# Substitutions in a nanobody designed against YhcF

The surface covered by this nanobody lay on YhcF, a bacterial DNA-binding transcriptional regulator of the GntR family. It took in two helices, the loop running between them and the N-terminus of the chain. All structures and effects on binding described here were computed rather than measured, and they may be mistaken.

Target sequence: MKIEFDEKRPIYLQIMKAIKQEIATANLKKGDKLPSVREMAEILKVNPNTVQRAYQELEREQITYTQRGMGTFITNDVQKLKSLKKEMAIELVTFFVNEIKNLGFKTEEIIEIVKESLEREVK

Starting nanobody: QVKLEESGGGSVQTGGSLRLTCAASGRTFSRYTMGWFRQAPGKEREFVSGIISTGKIMGYADSVKGRFTISRDNAKNTVDLQMNSLKPEDTAIYYCAALSLLNTSVSEESFRYWGQGTQVTVSS

Structure prediction before any mutation:
């Protein structure tokens, strides 16, 4: 997980993204407990109100739920967690495709570039 | 990934003390919540104590409260368990375990990385 924040962008959105990344990599699994708002603020060195907003938004998205007196937990909804990982992947691919098309590459060229890049990474 | 190695186990008489150390290698230790578990012969592994990256203690099993103290040193990549006033019922294999920085679950299933264990034997 990245701990360094870009202060020019909303910090609470970066906290949400970091948590979603931990879910996507299975470092946070269904039913796992997040740190309290205060604990997370100490870990990340950010204002507790910013953490609280990130937690509220994650709950609104049904990625987490809160049990009063017990804390905030990763949803047990496996389909929601699978969908989250796919959504994050689609966002990355969409950004990549848009950027490389602006360089004038055709679809077939883009596919070959991706294929070659993946083959190099396996080395 | 993080690799964990326990040390400091051994045999001691009732009332004695031992200090267990868990050393981490690989990724930065300060990014993990750390815990100690133990397993007595014929019993299920149980949570003993845990400590988050900031040094806040997550708690102690009731059976060890007031006798055991957990601490961590992020510069040395170690977590220690100071065990005082040892009793025969503390005899067990003690395991160091770790889970993600953003994870504060105390259930055994949530801890992703485990050491090999170190034997503690307390004689009468």

Residues are numbered sequentially along each chain, not by an antibody scheme, and every substitution was made in the nanobody.

## N103V and S110R

The first mutant changed two polar CDR3 residues, N103 to valine and S110 to arginine. Neither had assignable contacts, because the starting nanobody could not be placed reliably on the target. The mutant was predicted to bind more weakly and was dropped. Its placement was also uncertain, so no structural reason could be given.

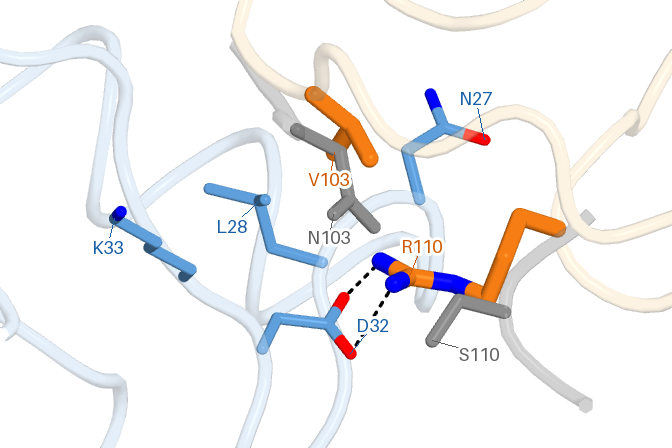
N103V and S110R, with old side chains in gray, new ones in orange, and target N27, L28, D32 and K33 in blue. Dashes in these pictures mark polar contacts in a single prediction; the discussion ignores those that don't recur across predictions.

## K56S

Again in the starting design, K56 of CDR2, whose partners were unknown, was shortened to serine. The substitution was computed to be unfavorable. It removed a positive charge, but with the binding mode still unresolved, no particular contact could be blamed. The start remained the best design so far.

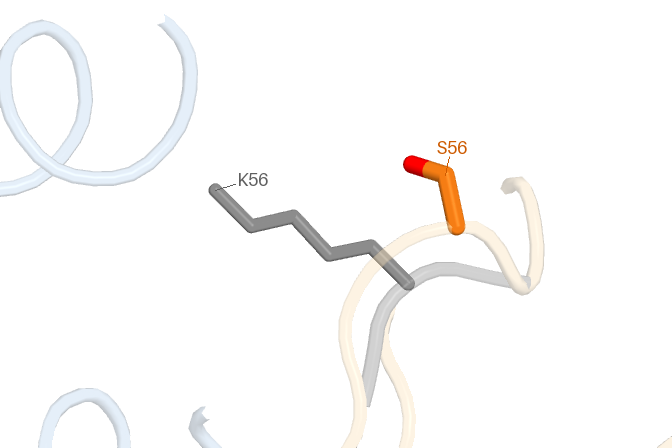
K56S, with the old binder laid onto the new pose and no target residue near enough to draw.

## I57P and M58I

Two adjacent CDR2 residues, likewise without defined contacts, were replaced together: I57 by proline and M58 by isoleucine. This mutant was predicted to bind far more tightly, and both substitutions were carried forward.

The nanobody now had a definable interface, yet neither P57 nor I58 touched the target consistently. Proline restricts the backbone and β-branched isoleucine favors extended conformations, so the pair may have acted indirectly by shaping CDR2. Their separate contributions were unknown.

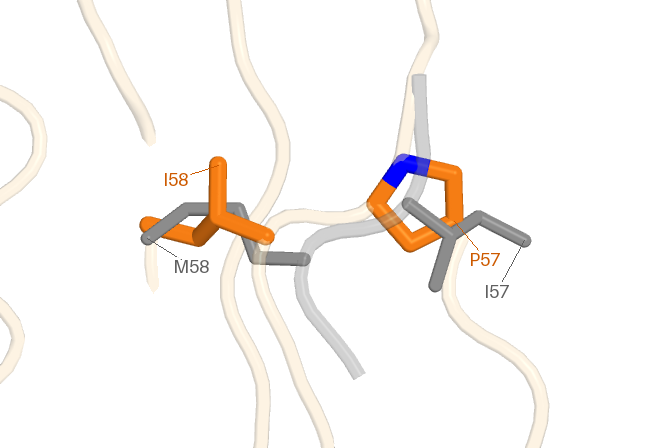
I57P and M58I, with no target residue close enough to be shown.

## R31D

In CDR1, R31 lay against target M1 and hydrogen-bonded to its backbone. Reversing the charge with aspartate was predicted to be beneficial, and the mutant became the best design so far.

D31 still rested on target M1 but lacked the hydrogen bond, so direct contacts did not explain the gain. Possibly an acidic side chain was better suited to the positive charges of the target's N-terminus and K2.

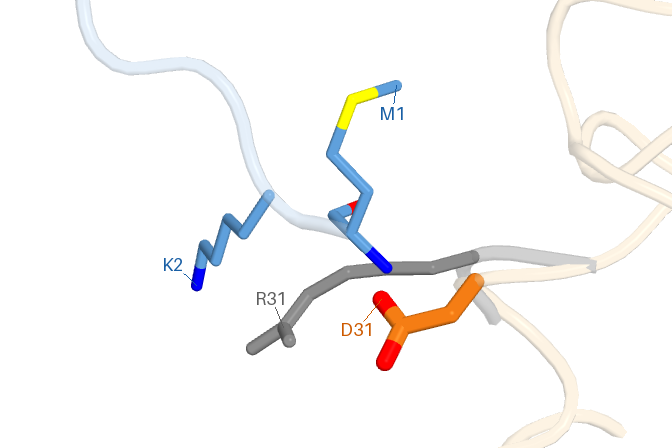
R31D beside target M1 and K2.

## L101I and L102I

Two consecutive CDR3 leucines became isoleucine. L101 had leaned on target I43, while L102 had nestled among target M1, I3, A18, I19, E22 and M40. The pair was computed to be strongly unfavorable and was discarded.

I101 kept target I43 and added M1, whereas I102 lost target I3 and A18 and picked up L28. Since hydrophobicity hardly changed, shape was the likely problem: branching closer to the backbone may have spoiled the fit at either position or both.

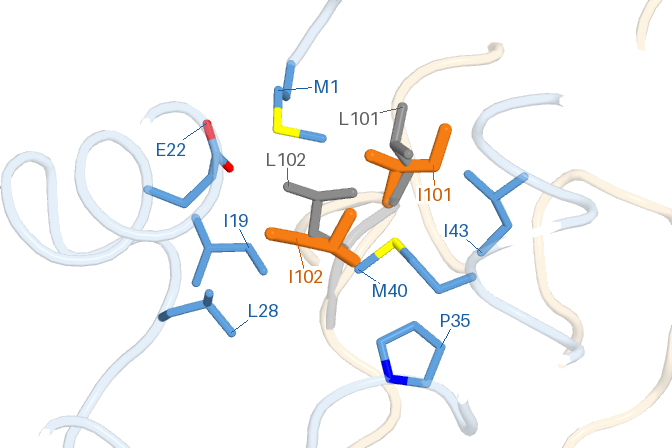
L101I and L102I among target M1, I19, E22, L28, P35, M40 and I43.

## I52S and N103H

This mutant put serine at position 52 of CDR2 and histidine at 103. I52 had contacted target E39 and I43. N103 had lain against target L28 and D32, hydrogen-bonding to D32 and to the backbone of N27.

The mutant was predicted to bind much more weakly and was not kept. It no longer had a reliable docking position. Lost nonpolar bulk at 52, or a ring unable to reproduce the amide's hydrogen bonds at 103, could each have been responsible.

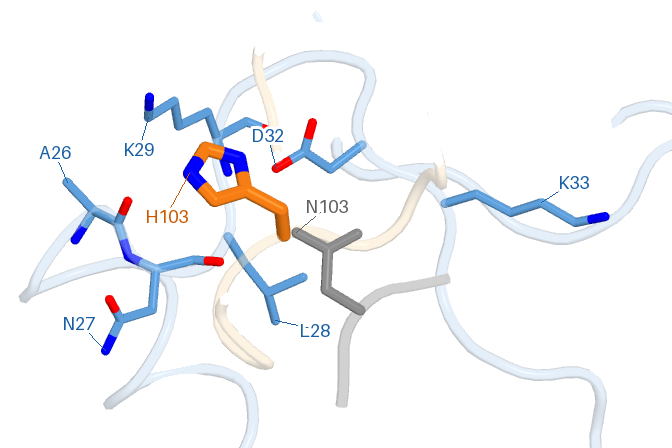
N103H laid onto the earlier design's pose, near target A26, N27, L28, K29, D32 and K33.

## L102E and N103K

Glutamate replaced L102 in its largely nonpolar site, and lysine replaced N103, the partner of target N27 and D32. The prediction was strongly deleterious, and the best design so far stood.

No trustworthy complex emerged. Burying a carboxylate among hydrophobic residues and next to target E22 would be expected to be costly, although the loss of the asparagine may also have mattered.

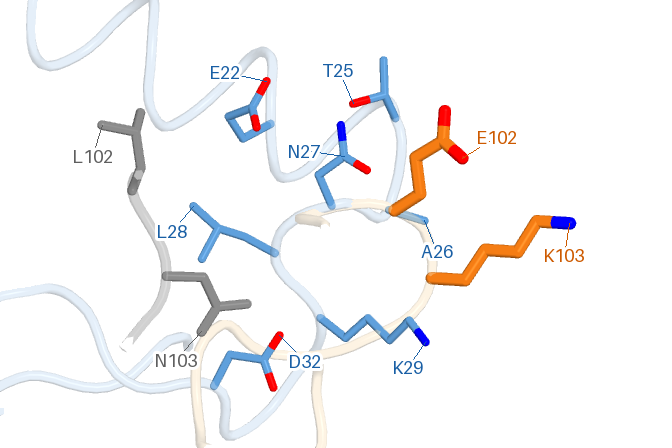
L102E and N103K superposed on the earlier design's pose, with target E22, T25, A26, N27, L28, K29 and D32.

## L101F and N103H

Here L101, which touched target I43, grew to phenylalanine, and histidine again replaced N103 against the target loop. Together they were computed to be highly unfavorable and were set aside.

The model was too uncertain to show new contacts. Either ring might have crowded the interface. Both mutants carrying H103 fared badly, but histidine was never tested alone.

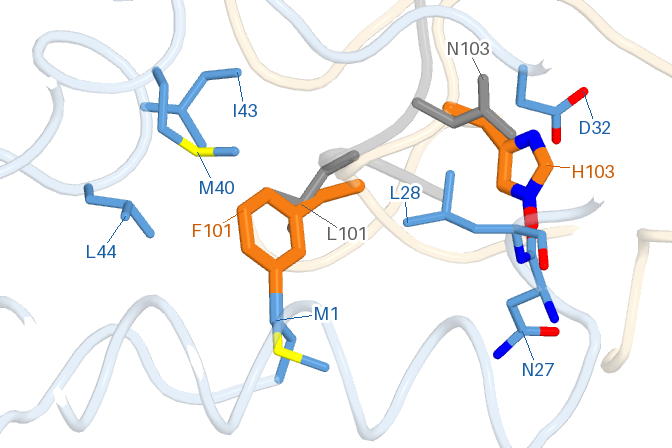
L101F and N103H with target M1, N27, L28, D32, M40, I43 and L44.

## D31L and S100K

D31, resting on target M1, became leucine, while S100 of CDR3, hydrogen-bonded to target E22, became lysine. Much weaker binding was predicted, and neither change was retained.

This mutant could not be positioned with confidence. A lysine near a glutamate looks attractive on paper, but it may have been too long for a place where serine already reached. Removing the charge at 31 could have added to the penalty.

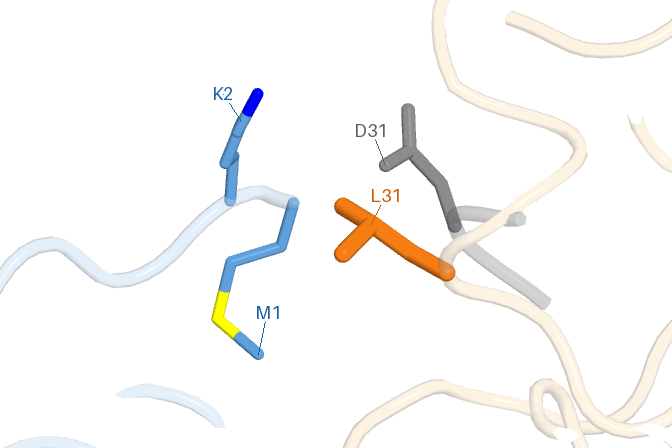
D31L overlaid on the earlier design's pose, next to target M1 and K2.

## T104V

Valine replaced T104 in CDR3, exchanging a hydroxyl for a methyl group. The threonine had paired backbone to backbone with target K33, made side-chain hydrogen bonds to the main chain of K33 and L34, and touched P35. The substitution was predicted to be deleterious, so the best design so far was unchanged.

V104 preserved the backbone pairing and lay against target K33, L34 and P35. The hydroxyl's bonds were gone, a plausible cost in this background, and nanobody I52 also lost contact with target I43.

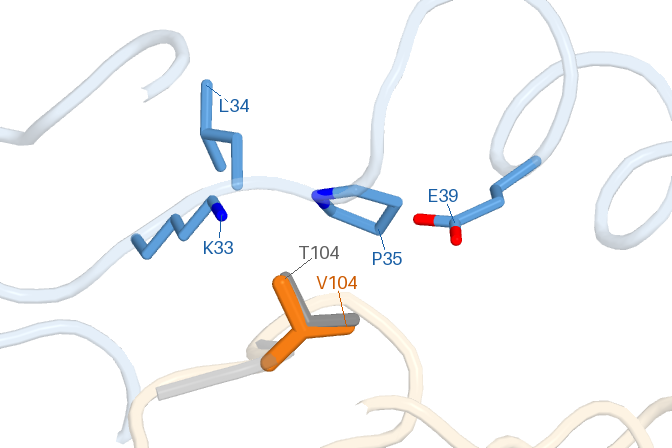
T104V alongside target K33, L34, P35 and E39.

## E109K and S110Y

Farther along CDR3, E109 became lysine and S110 tyrosine. The backbone of E109 had hydrogen-bonded to target K29, and S110 had bonded to target D32. This combination was computed to be very unfavorable and went no further.

With no dependable binding mode, the cause was conjectural. The new lysine may have been repelled by target K29, or the tyrosine may have been too large to reproduce serine's bond.

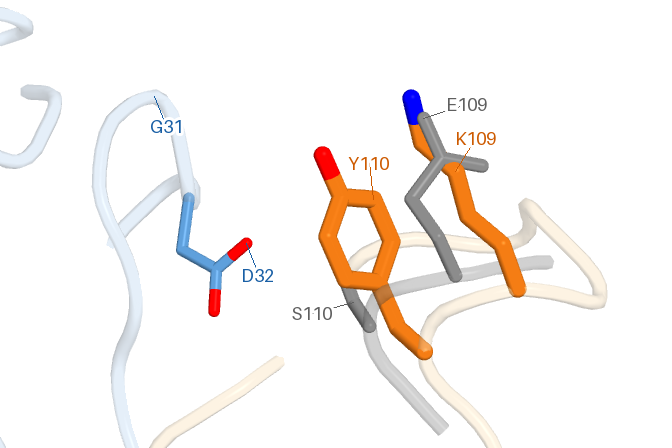
E109K and S110Y near target G31 and D32.

## T28A and K56G

T28 in CDR1, which had no persistent target contact, became alanine, and K56, which only grazed target E42, became glycine. The mutant was predicted to bind more weakly and was dropped.

Neither new residue engaged the target, but contacts shifted elsewhere. Nanobody T54 lost target I43, nanobody L102 lost target I3 and I19, and nanobody S100 gained target N27. A more flexible CDR2 might have let the binder settle differently, though the alanine could not be excluded as a cause.

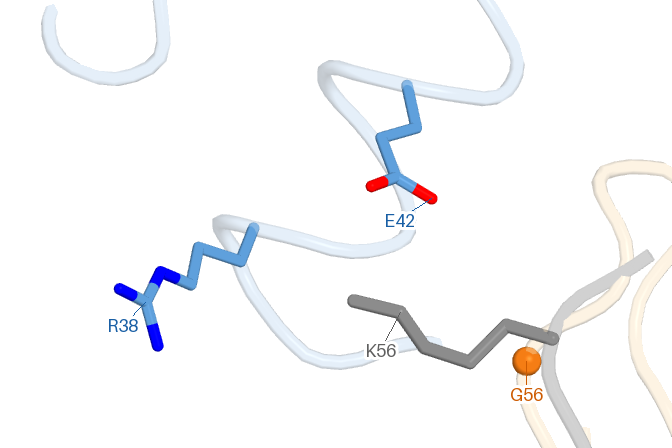
K56G with target R38 and E42.

## S100H and S110D

S100 was changed to histidine and S110 to aspartate. These serines had hydrogen-bonded to target E22 and D32, respectively. The double substitution was predicted to be severely deleterious and was rejected.

The complex was again poorly defined. Aspartate would probably have faced a like charge in target D32, and histidine, like the earlier lysine, may have been too bulky at 100.

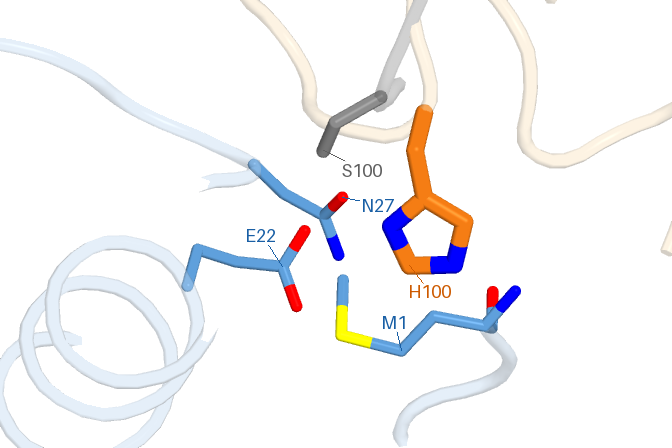
S100H placed on the earlier design's pose, with target M1, E22 and N27.

## T33N and T104V

T33 in CDR1, which made no lasting contact, became asparagine, and valine again replaced T104 on the target's K33 to P35 segment. This mutant was predicted to bind more tightly and became the best design so far.

V104 made the same contacts as in the single mutant, and nanobody I52 again lost target I43. Because T104V alone had been unfavorable in the same parent, the difference pointed to T33N, at least alongside valine. N33 had no regular partner on the target, so the contacts left its benefit unexplained.

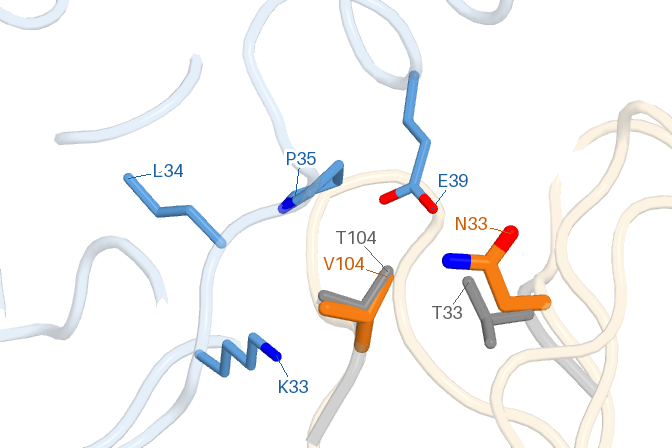
T33N and T104V, shown with target K33, L34, P35 and E39.

## K56S and V106Y

Serine replaced K56, which by now lay against target E39 and formed a salt bridge with it. Tyrosine replaced V106, a CDR3 residue without a stable target contact. The result was computed to be strongly unfavorable, and neither substitution was kept.

Neither S56 nor Y106 held on to the target. Nanobody I52 lost target E39, while nanobody D31 regained a contact with target M1. The broken salt bridge probably contributed, consistent with the earlier setback from K56S alone, but the tyrosine's share was unknown.

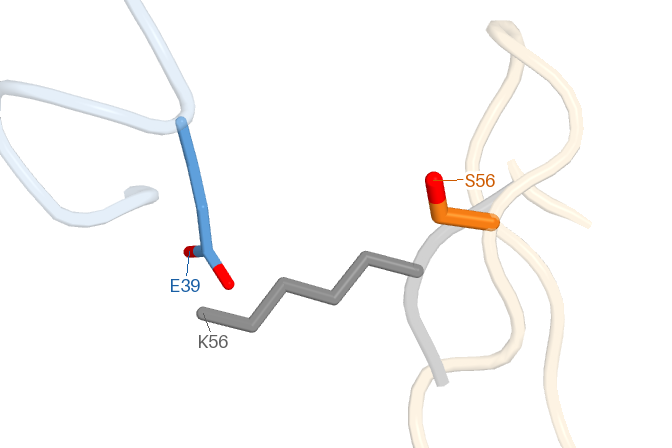
K56S next to target E39.

## The final design: R31D, T33N, I57P, M58I and T104V

The best design overall carried these five substitutions. It was predicted to bind far more tightly than the start, through a confidently modelled interface.

Final nanobody: QVKLEESGGGSVQTGGSLRLTCAASGRTFSDYNMGWFRQAPGKEREFVSGIISTGKPIGYADSVKGRFTISRDNAKNTVDLQMNSLKPEDTAIYYCAALSLLNVSVSEESFRYWGQGTQVTVSS

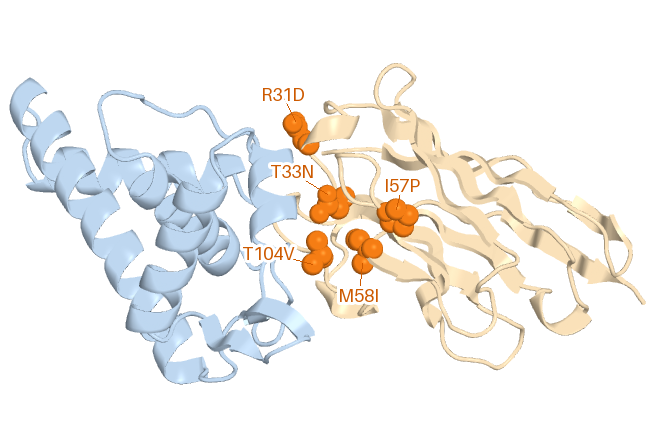
The whole final complex, with the target in pale blue, the binder in pale orange and side chains differing from the start as orange spheres.

## What the predictions favored on this surface

CDR3 carried most of the modelled interface. The predictions favored leucine at 102, seated among target M1, A18, I19, E22 and M40, with another leucine at 101 against target I43. Around them they favored small polar side chains: nanobody S100 bonded to target E22, and nanobody N103, S105 and S110 converged on target D32. Position 104 paired its backbone with target K33 as either threonine or valine, although valine came out ahead only with N33. Nanobody E109 added a backbone bond to target K29, and nanobody R112 bonded to target T25 and N27.

In CDR2, I52, T54 and K56 covered the target helix bearing E39, E42 and I43, and every mutant lacking that lysine was predicted to bind more weakly. The P57 and I58 pair and N33 were favored without steady target contacts, as was aspartate over arginine at 31.

The predictions argued against β-branched, aromatic or charged replacements in the leucine pair, against replacing N103, and against larger or charged residues at 100 and 110. All of those were tested in double mutants, so they are firmer as a warning about disturbing this close-fitting loop than as rules for single positions.